# Designing a Minibinder Against a Cyclic Nucleotide-Binding Domain Protein

The target is a cyclic nucleotide-binding domain-containing protein from Flavobacterium. The site poses a mixed chemical problem. Its centre is greasy, with Phe132, Leu128, Val125 and Ile135 on helices and Phe92 on a strand. Its edges are polar or charged, with Ser61 and Ser63 on one side and Glu115 and Asp122 on another. A binder must bury oil in the middle and still satisfy charge at the rim.

Target sequence: MNEKILDIDCQSVEMLFSLEAFQKRIMIKKFEVGDYLVSQGDSFLYLPIVKSGVVRLDCTSISKDVLLDYVVAGEACMVSFSHYNIMDKLLFTAQALTKVEAWLLPKVMVEELLEKDKRFIDYIVNRLSFEFQNILQLYIGLQNDDLDKRLERYLKKYSTKLESNGIKLTHQQIATDLGVSRESISRIMSKKS

The starting design is a 63-residue minibinder. Its helix 1 and helix 3 cover the greasy centre, while Lys24 and Arg63, both in loops, form salt bridges with target Glu115.

Starting design: MSELLEILAVLLKFAISMVVSSSKYPKLKSARDRFLRAIDNGPDDVDDVFKLFQDFLQKLRDR

Structure prediction before any mutation:
Amino acid sequence: MNEKILDIDCQSVEMLFSLEAFQKRIMIKKFEVGDYLVSQGDSFLYLPIVKSGVVRLDCTSISKDVLLDYVVAGEACMVSFSHYNIMDKLLFTAQALTKVEAWLLPKVMVEELLEKDKRFIDYIVNRLSFEFQNILQLYIGLQNDDLDKRLERYLKKYSTKLESNGIKLTHQQIATDLGVSRESISRIMSKKS
Amino acid sequence: MSELLEILAVLLKFAISMVVSSSKYPKLKSARDRFLRAIDNGPDDVDDVFKLFQDFLQKLRDR
Repeated sequence: MNEKILDIDCQSVEMLFSLEAFQKRIMIKKFEVGDYLVSQGDSFLYLPIVKSGVVRLDCTSISKDVLLDYVVAGEACMVSFSHYNIMDKLLFTAQALTKVEAWLLPKVMVEELLEKDKRFIDYIVNRLSFEFQNILQLYIGLQNDDLDKRLERYLKKYSTKLESNGIKLTHQQIATDLGVSRESISRIMSKKS
Repeated sequence: MSELLEILAVLLKFAISMVVSSSKYPKLKSARDRFLRAIDNGPDDVDDVFKLFQDFLQKLRDR
């Protein structure tokens, strides 16, 4: 029986930093609505873990803006490590959608935790797995072109997450996130009611 | 379409660089390289890419 440490990703992350040696090295930073967490050249130096608020992750390419994820309390913003966006015409951004407070873990500390603490390894593995699955599902959904199913998956994944953080999920927001017209979303949503 | 997988590859390359020196953990490096090559070659079968990614995660967990 493998006992999962995955449940610590929301409430127990702070316990991973409880050792005095790590607490002194962690910076807490506050971000205002619209601030970027990762578009800076220094994003390679730190792993942000959201303490409060909502961060929107995007990738901008020549052809399209793509919503990657919404990151909330207890979750690491893995896009912060994508320093390579300046090399390949892809722009990864992590932007505060609300006021955000985040722990900033130095890269050296992250490496130490990965060497020493199986709980932190499992936390990082879980975050990577969820991000890969999100992107894979986005890829598969675009191949199918079924907006009804894409909308259902979107609402299942994000509606509670955003609303519990005080963000009202409008038809315009949904349309932006799915890369379609607001009219298309309104039409489908009216059929559901 | 390849842009979405390229996004994932960049994210994983960077996140994987936090896994200290590939030379210290050669099996982890090999698993990483197999996954990234599959992404770079363009996946006709995303299930195979997913299996390679899961192998990488297992190696990371087991290091």

Structures and outcomes alike are computed: a structure prediction model's score for the interface, not a laboratory assay, settles how each candidate is labelled. Each candidate is built from the best design so far and compared with it.

## 1. Positions 4, 12 and 60

The first candidate carries p.Leu4Pro/p.Leu12Ile/p.Leu60Phe, and its modelled interface is essentially unchanged, so the starting design stays the best so far. In helix 1, Leu4 touches target Val66, Leu138 and Tyr139; Pro4 keeps Tyr139 and adds Leu142. Ile12 rests on target Phe132, which Leu12 only grazes. In helix 3, Phe60 keeps Leu60's contact with Val125 and reaches Ile121. All three replacements are still nonpolar, which probably explains the small effect.

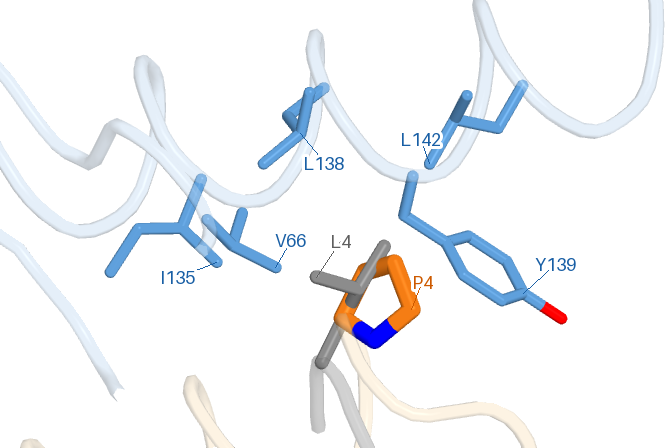
p.Leu4Pro near target Val66, Ile135, Leu138, Tyr139 and Leu142, with the old side chain gray, the new one orange and the target's residues blue. Here and below, any dashes link polar atoms that lie close in one sampled model; the text goes by what most predictions agree on, which may be fewer bonds.

## 2. Positions 7, 8 and 60

This candidate combines p.Ile7Gln/p.Leu8Ile/p.Leu60Asp, and it is predicted to weaken binding by a large margin. The starting design is kept. There, Ile7 sits against target Cys59, Leu68 and Phe92, Leu8 against Phe132 and Ile135, and Leu60 against Val125. The model gives no trustworthy placement for the new side chains. A likely reason is that Gln7 and Asp60 bring polarity and charge to greasy surroundings, though the three mutations are not separated.

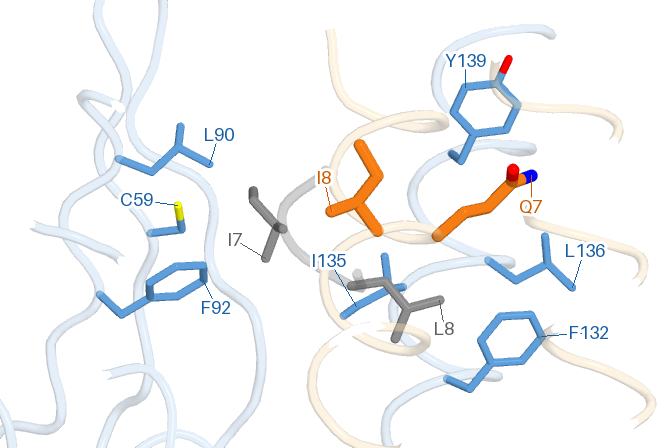
p.Ile7Gln and p.Leu8Ile laid onto the earlier design's pose, near target Cys59, Leu90, Phe92, Phe132, Ile135, Leu136 and Tyr139.

## 3. Positions 5, 50 and 53

With p.Leu5Ala/p.Phe50Tyr/p.Phe53Ile, the predicted effect is strongly negative, and the best design so far does not change. Leu5, in helix 1, lies on target Tyr139. In helix 3, Phe50 meets target Phe132, and Phe53 meets both Phe132 and Leu128. The new contacts cannot be read reliably. Two of the mutations trim nonpolar bulk, so a less well filled interface is a plausible cause, but the contributions remain tangled.

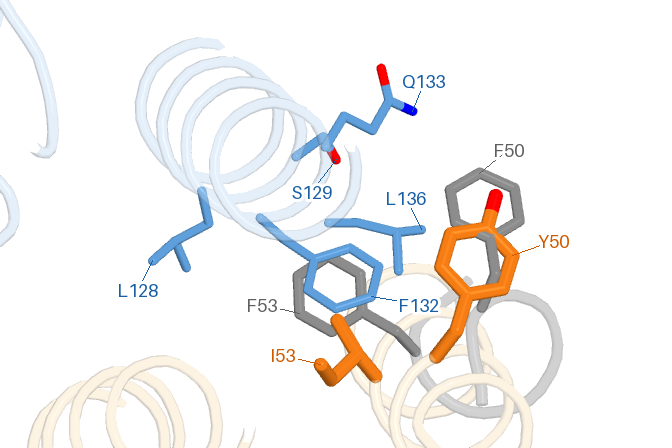
p.Phe50Tyr and p.Phe53Ile near target Leu128, Ser129, Phe132, Gln133 and Leu136.

## 4. Positions 8, 53 and 63

The next candidate has p.Leu8Ser/p.Phe53Val/p.Arg63Lys and ranks lower than the starting design, which remains in place. Leu8 and Phe53 both bury nonpolar surface against target Phe132, and Arg63 forms a salt bridge with target Glu115. The candidate's own contacts are too uncertain to compare. Lys63 preserves the positive charge, so the smaller side chains at 8 and 53 are the likelier source of the loss, although no variant here tests them singly.

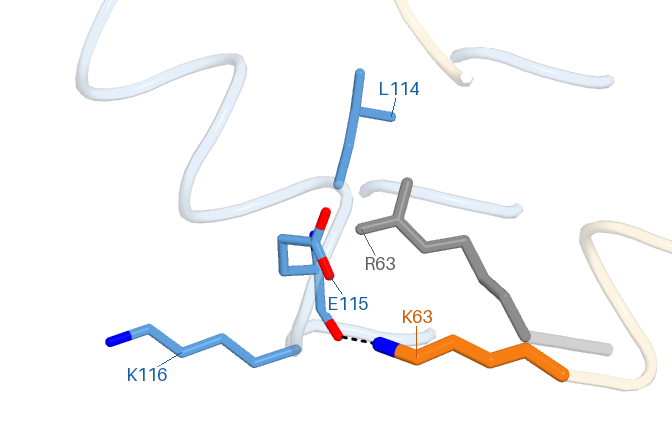
p.Arg63Lys near target Leu114, Glu115 and Lys116.

## 5. Positions 43, 61 and 63

Here p.Pro43Val/p.Arg61Val/p.Arg63Trp come together, and the modelled interface deteriorates sharply; the starting design is retained. Pro43, in a loop, has no steady target contact. Arg61, near the end of helix 3, forms a salt bridge with target Asp122, lies against Val125, and hydrogen-bonds to Lys118 through its backbone. Arg63 pairs with Glu115. Both arginines give way to uncharged residues, so lost charge pairing probably matters, but the new pose is too unsure to show it.

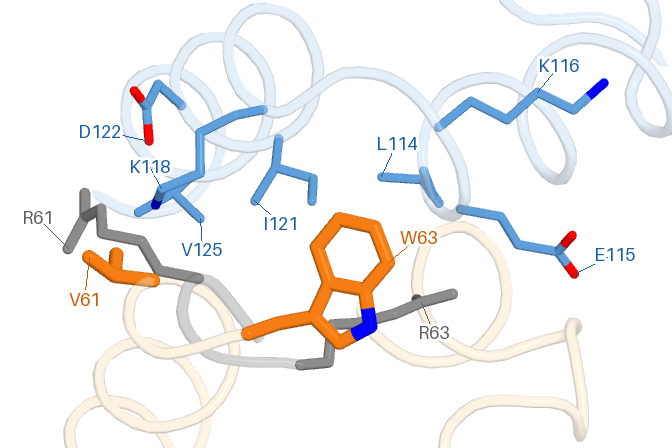
p.Arg61Val and p.Arg63Trp near target Leu114, Glu115, Lys116, Lys118, Ile121, Asp122 and Val125.

## 6. Positions 6, 61 and 63

This candidate contains p.Glu6Lys/p.Arg61His/p.Arg63Glu. It ranks far lower, and the starting design still stands. Glu6, in helix 1, has only a marginal contact with target Leu90, whereas Arg61 and Arg63 pair with target Asp122 and Glu115. No dependable pose is available for the replacements. Glu63 would set a negative charge near the negative Glu115, a plausible source of repulsion, but its share of the loss is unknown.

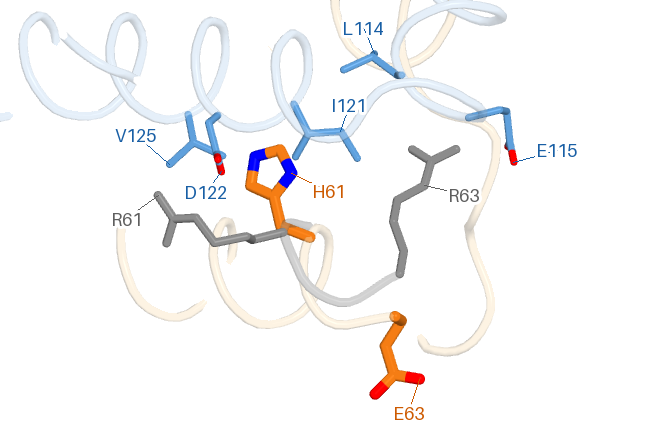
p.Arg61His and p.Arg63Glu laid onto the earlier design's pose, near target Leu114, Glu115, Ile121, Asp122 and Val125.

## 7. Positions 14, 49 and 50

Candidate 7 joins p.Phe14Gln/p.Val49Thr/p.Phe50Tyr, and its predicted binding is about level with that of the starting design, which is not replaced. Phe14, in helix 1, touches target Phe44, Phe81, Ser82 and His83. Gln14 gives up most of that surface but hydrogen-bonds to Ser82 and touches Ile86. In helix 3, Thr49 loses Val49's contact with target Phe132, while Tyr50 keeps Phe50's. The new polar contact may offset some of the lost packing.

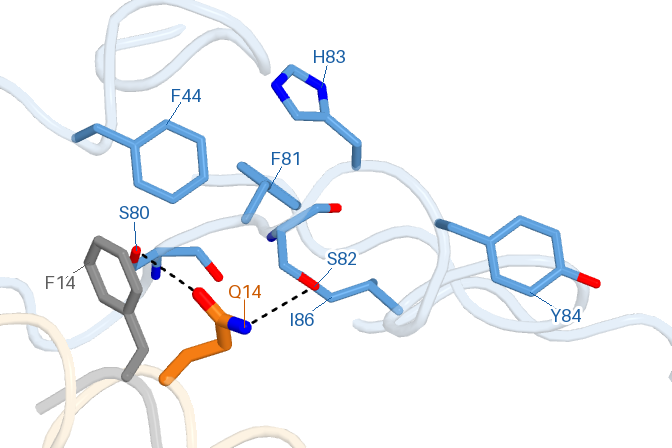
p.Phe14Gln near target Phe44, Ser80, Phe81, Ser82, His83, Tyr84 and Ile86.

## 8. Positions 14, 21 and 49

This set is p.Phe14Met/p.Ser21Tyr/p.Val49Ile, and it is predicted to strengthen binding by a large margin, so all three mutations are carried forward in a new best design. Met14 keeps only target Ser82 from Phe14's contacts, and Ile49 loses steady contact with Phe132. In the loop after helix 1, Ser21 touches nothing on the target, but Tyr21 lies against Leu114 and Glu115 and its side chain hydrogen-bonds to Leu114's backbone. Those added contacts are a reasonable partial explanation; the mutations are never tested apart.

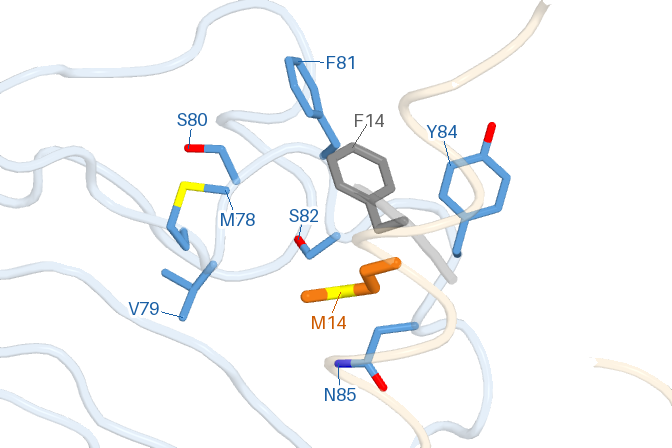
p.Phe14Met near target Met78, Val79, Ser80, Phe81, Ser82, Tyr84 and Asn85.

## 9. Positions 5, 15 and 18

Built on that design, p.Leu5Asp/p.Ala15Leu/p.Met18Val has a positive predicted effect and becomes the best design so far, with its mutations carried forward. All three lie in helix 1. Asp5 exchanges Leu5's packing on target Tyr139 for a hydrogen bond to it. Leu15 keeps Ala15's contacts with Leu128 and Phe132 and adds Met78 and Glu131. Val18 retains Met78 but drops Phe81 and Leu114. The larger nonpolar side chain at 15 probably helps, though its effect is not isolated.

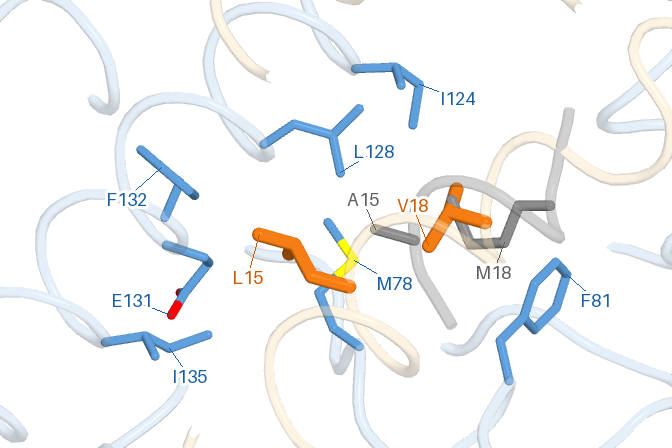
p.Met18Val and p.Ala15Leu near target Met78, Phe81, Ile124, Leu128, Glu131, Phe132 and Ile135.

## 10. Positions 8, 22 and 50

A candidate with p.Leu8Gln/p.Ser22Arg/p.Phe50Gln shows no meaningful predicted change, so the best design so far is kept. The binder's pose shifts. Gln8 leaves target Tyr139, and its side chain hydrogen-bonds to the backbone of Ile135 and Leu136. Arg22, in a loop, gains a salt bridge with Glu115, and Gln50 keeps Phe132 but loses Leu136. Elsewhere, Glu3 loses its hydrogen bonds to Ser61 and Ser63. Gains and losses may roughly cancel.

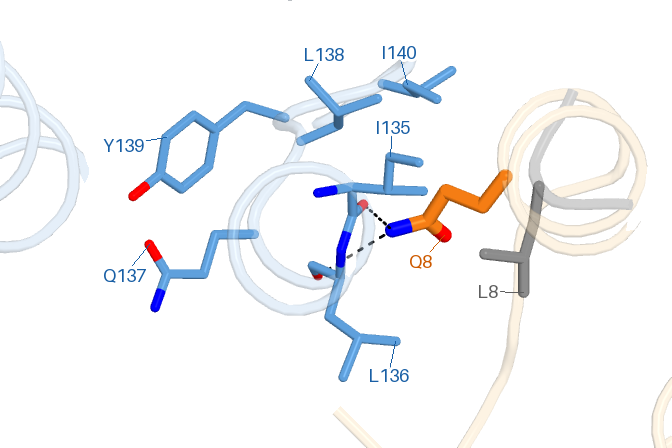
p.Leu8Gln near target Ile135, Leu136, Gln137, Leu138, Tyr139 and Ile140.

## 11. Positions 4, 22 and 46

Adding p.Leu4Tyr/p.Ser22Arg/p.Val46Thr makes the modelled interface worse, and the best design so far holds its place. Tyr4 keeps Leu4's contacts with target Tyr139, Leu142 and Gln143 and hydrogen-bonds to Lys64. Arg22 again pairs with Glu115, and Thr46, in helix 3, still touches Leu136 and Tyr139. Glu3 loses its bond to Ser61, and Leu15 its contact with Met78. These losses may contribute, but the listed contacts do not clearly explain the decline.

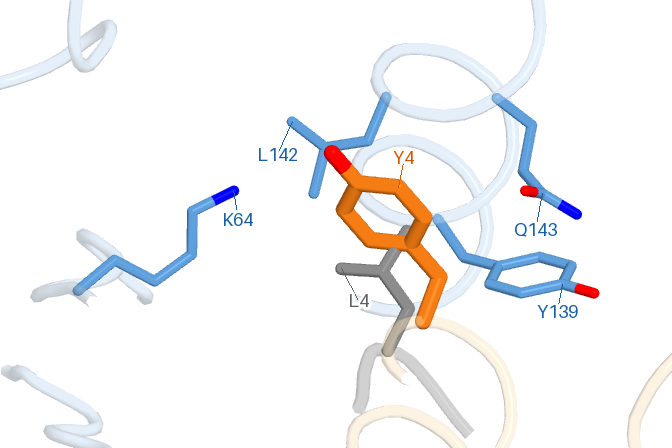
p.Leu4Tyr near target Lys64, Tyr139, Leu142 and Gln143.

## 12. Positions 3, 53 and 60

Next comes p.Glu3Arg/p.Phe53Tyr/p.Leu60Thr, which ranks far below the best design so far and is not adopted. Glu3, early in helix 1, hydrogen-bonds to target Ser61 and Ser63. Phe53 covers Leu128 and Phe132, and Leu60 covers Val125. The model does not settle on a reliable arrangement for the new residues. Extra polarity at 53 and 60, where the target is greasy, is one possible cause, with the charge reversal at 3 confounding it.

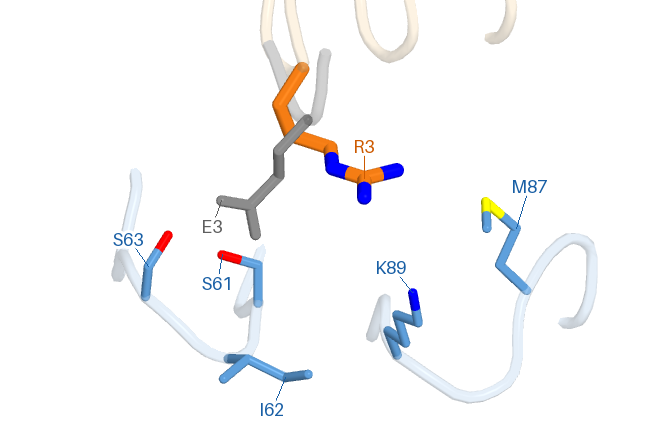
p.Glu3Arg laid onto the earlier design's pose, near target Ser61, Ile62, Ser63, Met87 and Lys89.

## 13. Positions 3, 6 and 50

For p.Glu3Ile/p.Glu6Gln/p.Phe50Gln, the predicted strength is practically the same, and the best design so far remains. Ile3 gives up the hydrogen bonds to target Ser61 and Ser63 and sits on Leu90 instead. Gln6 loses Glu6's contact with Met87, keeping only a faint touch on Leu90. Gln50 holds on to Phe132 but not Leu136. New nonpolar contact at 3 may compensate for the lost polar ones.

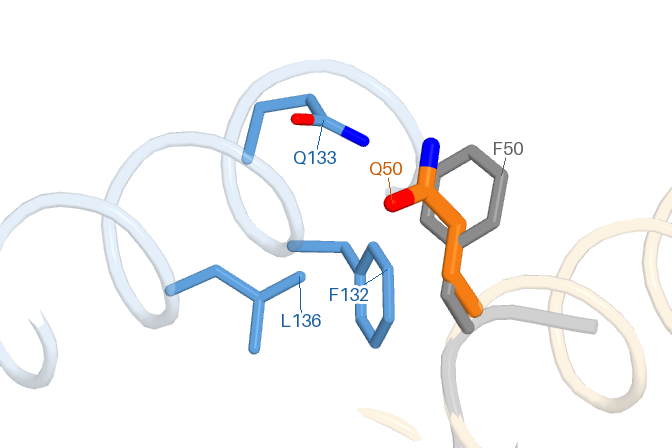
p.Phe50Gln near target Phe132, Gln133 and Leu136.

## 14. Positions 5, 8 and 10

The trio p.Asp5Phe/p.Leu8Ile/p.Val10Trp is predicted to weaken binding greatly, leaving the best design so far untouched. Phe5 packs against target Tyr139 but loses Asp5's hydrogen bond. Ile8 keeps Tyr139 and adds Ile135. Trp10 keeps Phe92, trades Ile86 for Ser82, Asn85 and Leu90, and so makes more contacts than Val10. Contact count therefore does not explain the result; the much larger Trp10 may fit at a cost the contacts do not show.

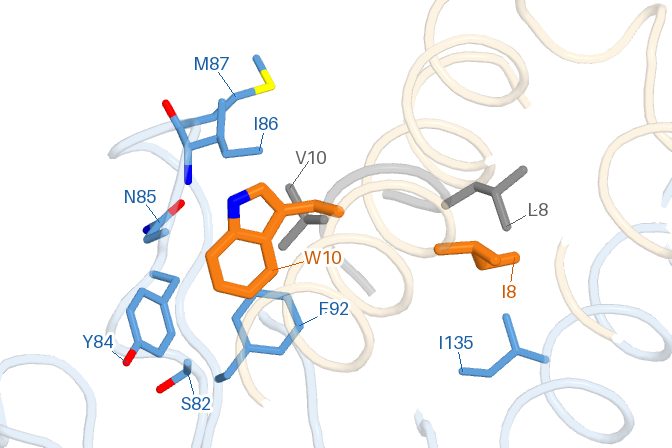
p.Val10Trp and p.Leu8Ile near target Ser82, Tyr84, Asn85, Ile86, Met87, Phe92 and Ile135.

## 15. Positions 4, 24 and 46

Changing p.Leu4Phe/p.Lys24Arg/p.Val46Lys yields a large negative predicted effect, and the best design so far is again retained. Phe4 keeps target Tyr139 and Leu142 but loses Gln143. Arg24 preserves the salt bridge with Glu115. Lys46 only grazes Leu136 and no longer touches Tyr139, where Val46 contacts both. A charged side chain suits that nonpolar patch poorly, a likely but unisolated contribution.

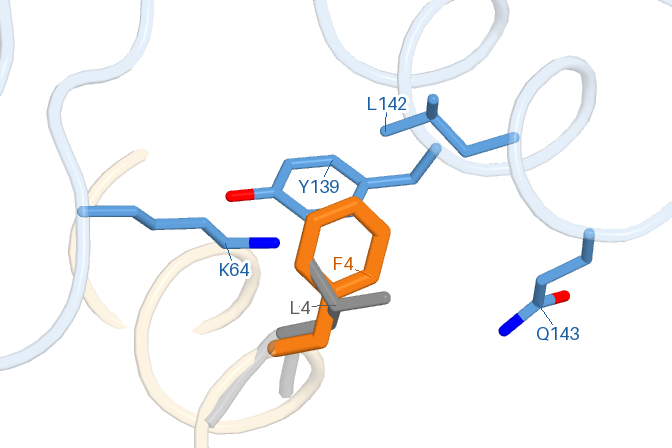
p.Leu4Phe near target Lys64, Tyr139, Leu142 and Gln143.

## 16. Positions 10, 53 and 57

The candidate p.Val10Ile/p.Phe53Tyr/p.Leu57Ile ranks much lower than the best design so far and is set aside. Val10 touches target Ile86 and Phe92, Phe53 touches Leu128 and Phe132, and Leu57, in helix 3, touches Val125, Leu128 and Ser129. The replacements have no dependable modelled contacts. These are modest changes in size or polarity, so the interface may tolerate little reshaping here, but the contacts cannot identify which one matters.

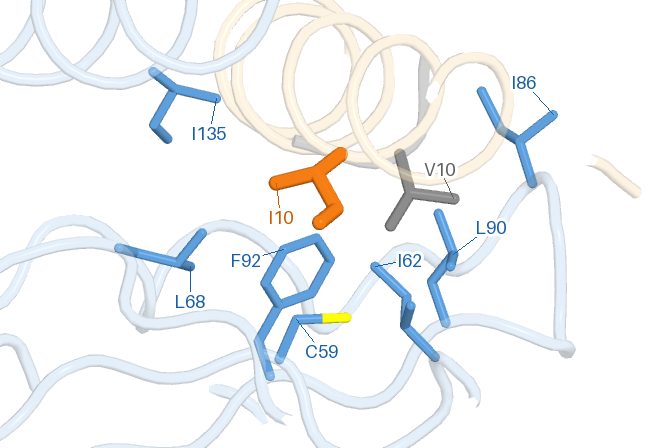
p.Val10Ile near target Cys59, Ile62, Leu68, Ile86, Leu90, Phe92 and Ile135.

## The final design

The overall best is candidate 9, which carries p.Leu5Asp/p.Phe14Met/p.Ala15Leu/p.Met18Val/p.Ser21Tyr/p.Val49Ile relative to the start. It is predicted to bind far better than the starting design, with a confidently modelled interface. Ile49 now touches target Phe132, whereas Tyr21 no longer shows a steady contact.

Final design: MSELDEILAVLLKMLISVVVYSSKYPKLKSARDRFLRAIDNGPDDVDDIFKLFQDFLQKLRDR

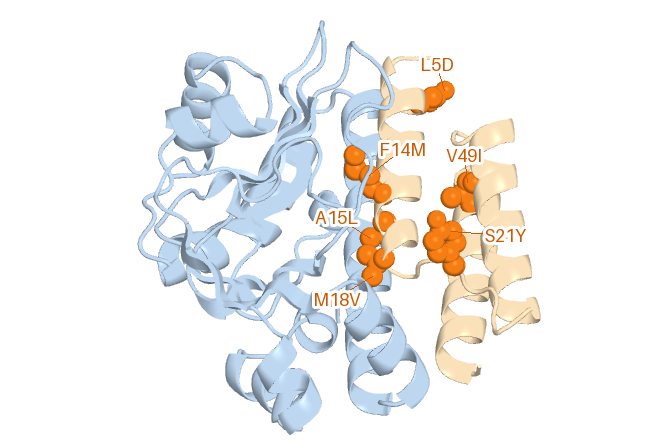
The whole final complex, with the target pale blue, the binder pale orange and the side chains that differ from the start shown as orange spheres.

## What this target wants from a binder

The predictions favor a nonpolar core from helices 1 and 3 against target Phe92, Val125, Leu128, Phe132 and Ile135. Phe53 is the clearest position to preserve: Ile, Val and Tyr there all appear in losing candidates, though always with other mutations. Leu57 and Val10 also look best left alone, on thinner evidence. Leu15 fills space well, while position 60 accepts Phe but appears in losing sets with Asp or Thr. Position 50 is more forgiving, since Tyr and Gln each occur in candidates that hold level.

At the rim, the predictions favor positive charge facing Glu115 and Asp122, from Lys24, Arg61 and Arg63. Replacing Arg61 or Arg63 accompanies losses every time, but adding Arg22 brings no predicted gain. Asp5 suits target Tyr139 in the best design, and Glu3 can bond to Ser61 and Ser63, although Ile3 is tolerated in one set. The main things to avoid are charge against the greasy patches, as with Lys46, negative charge beside Glu115, and the assumption that a bulkier side chain with more contacts will always improve the predicted binding.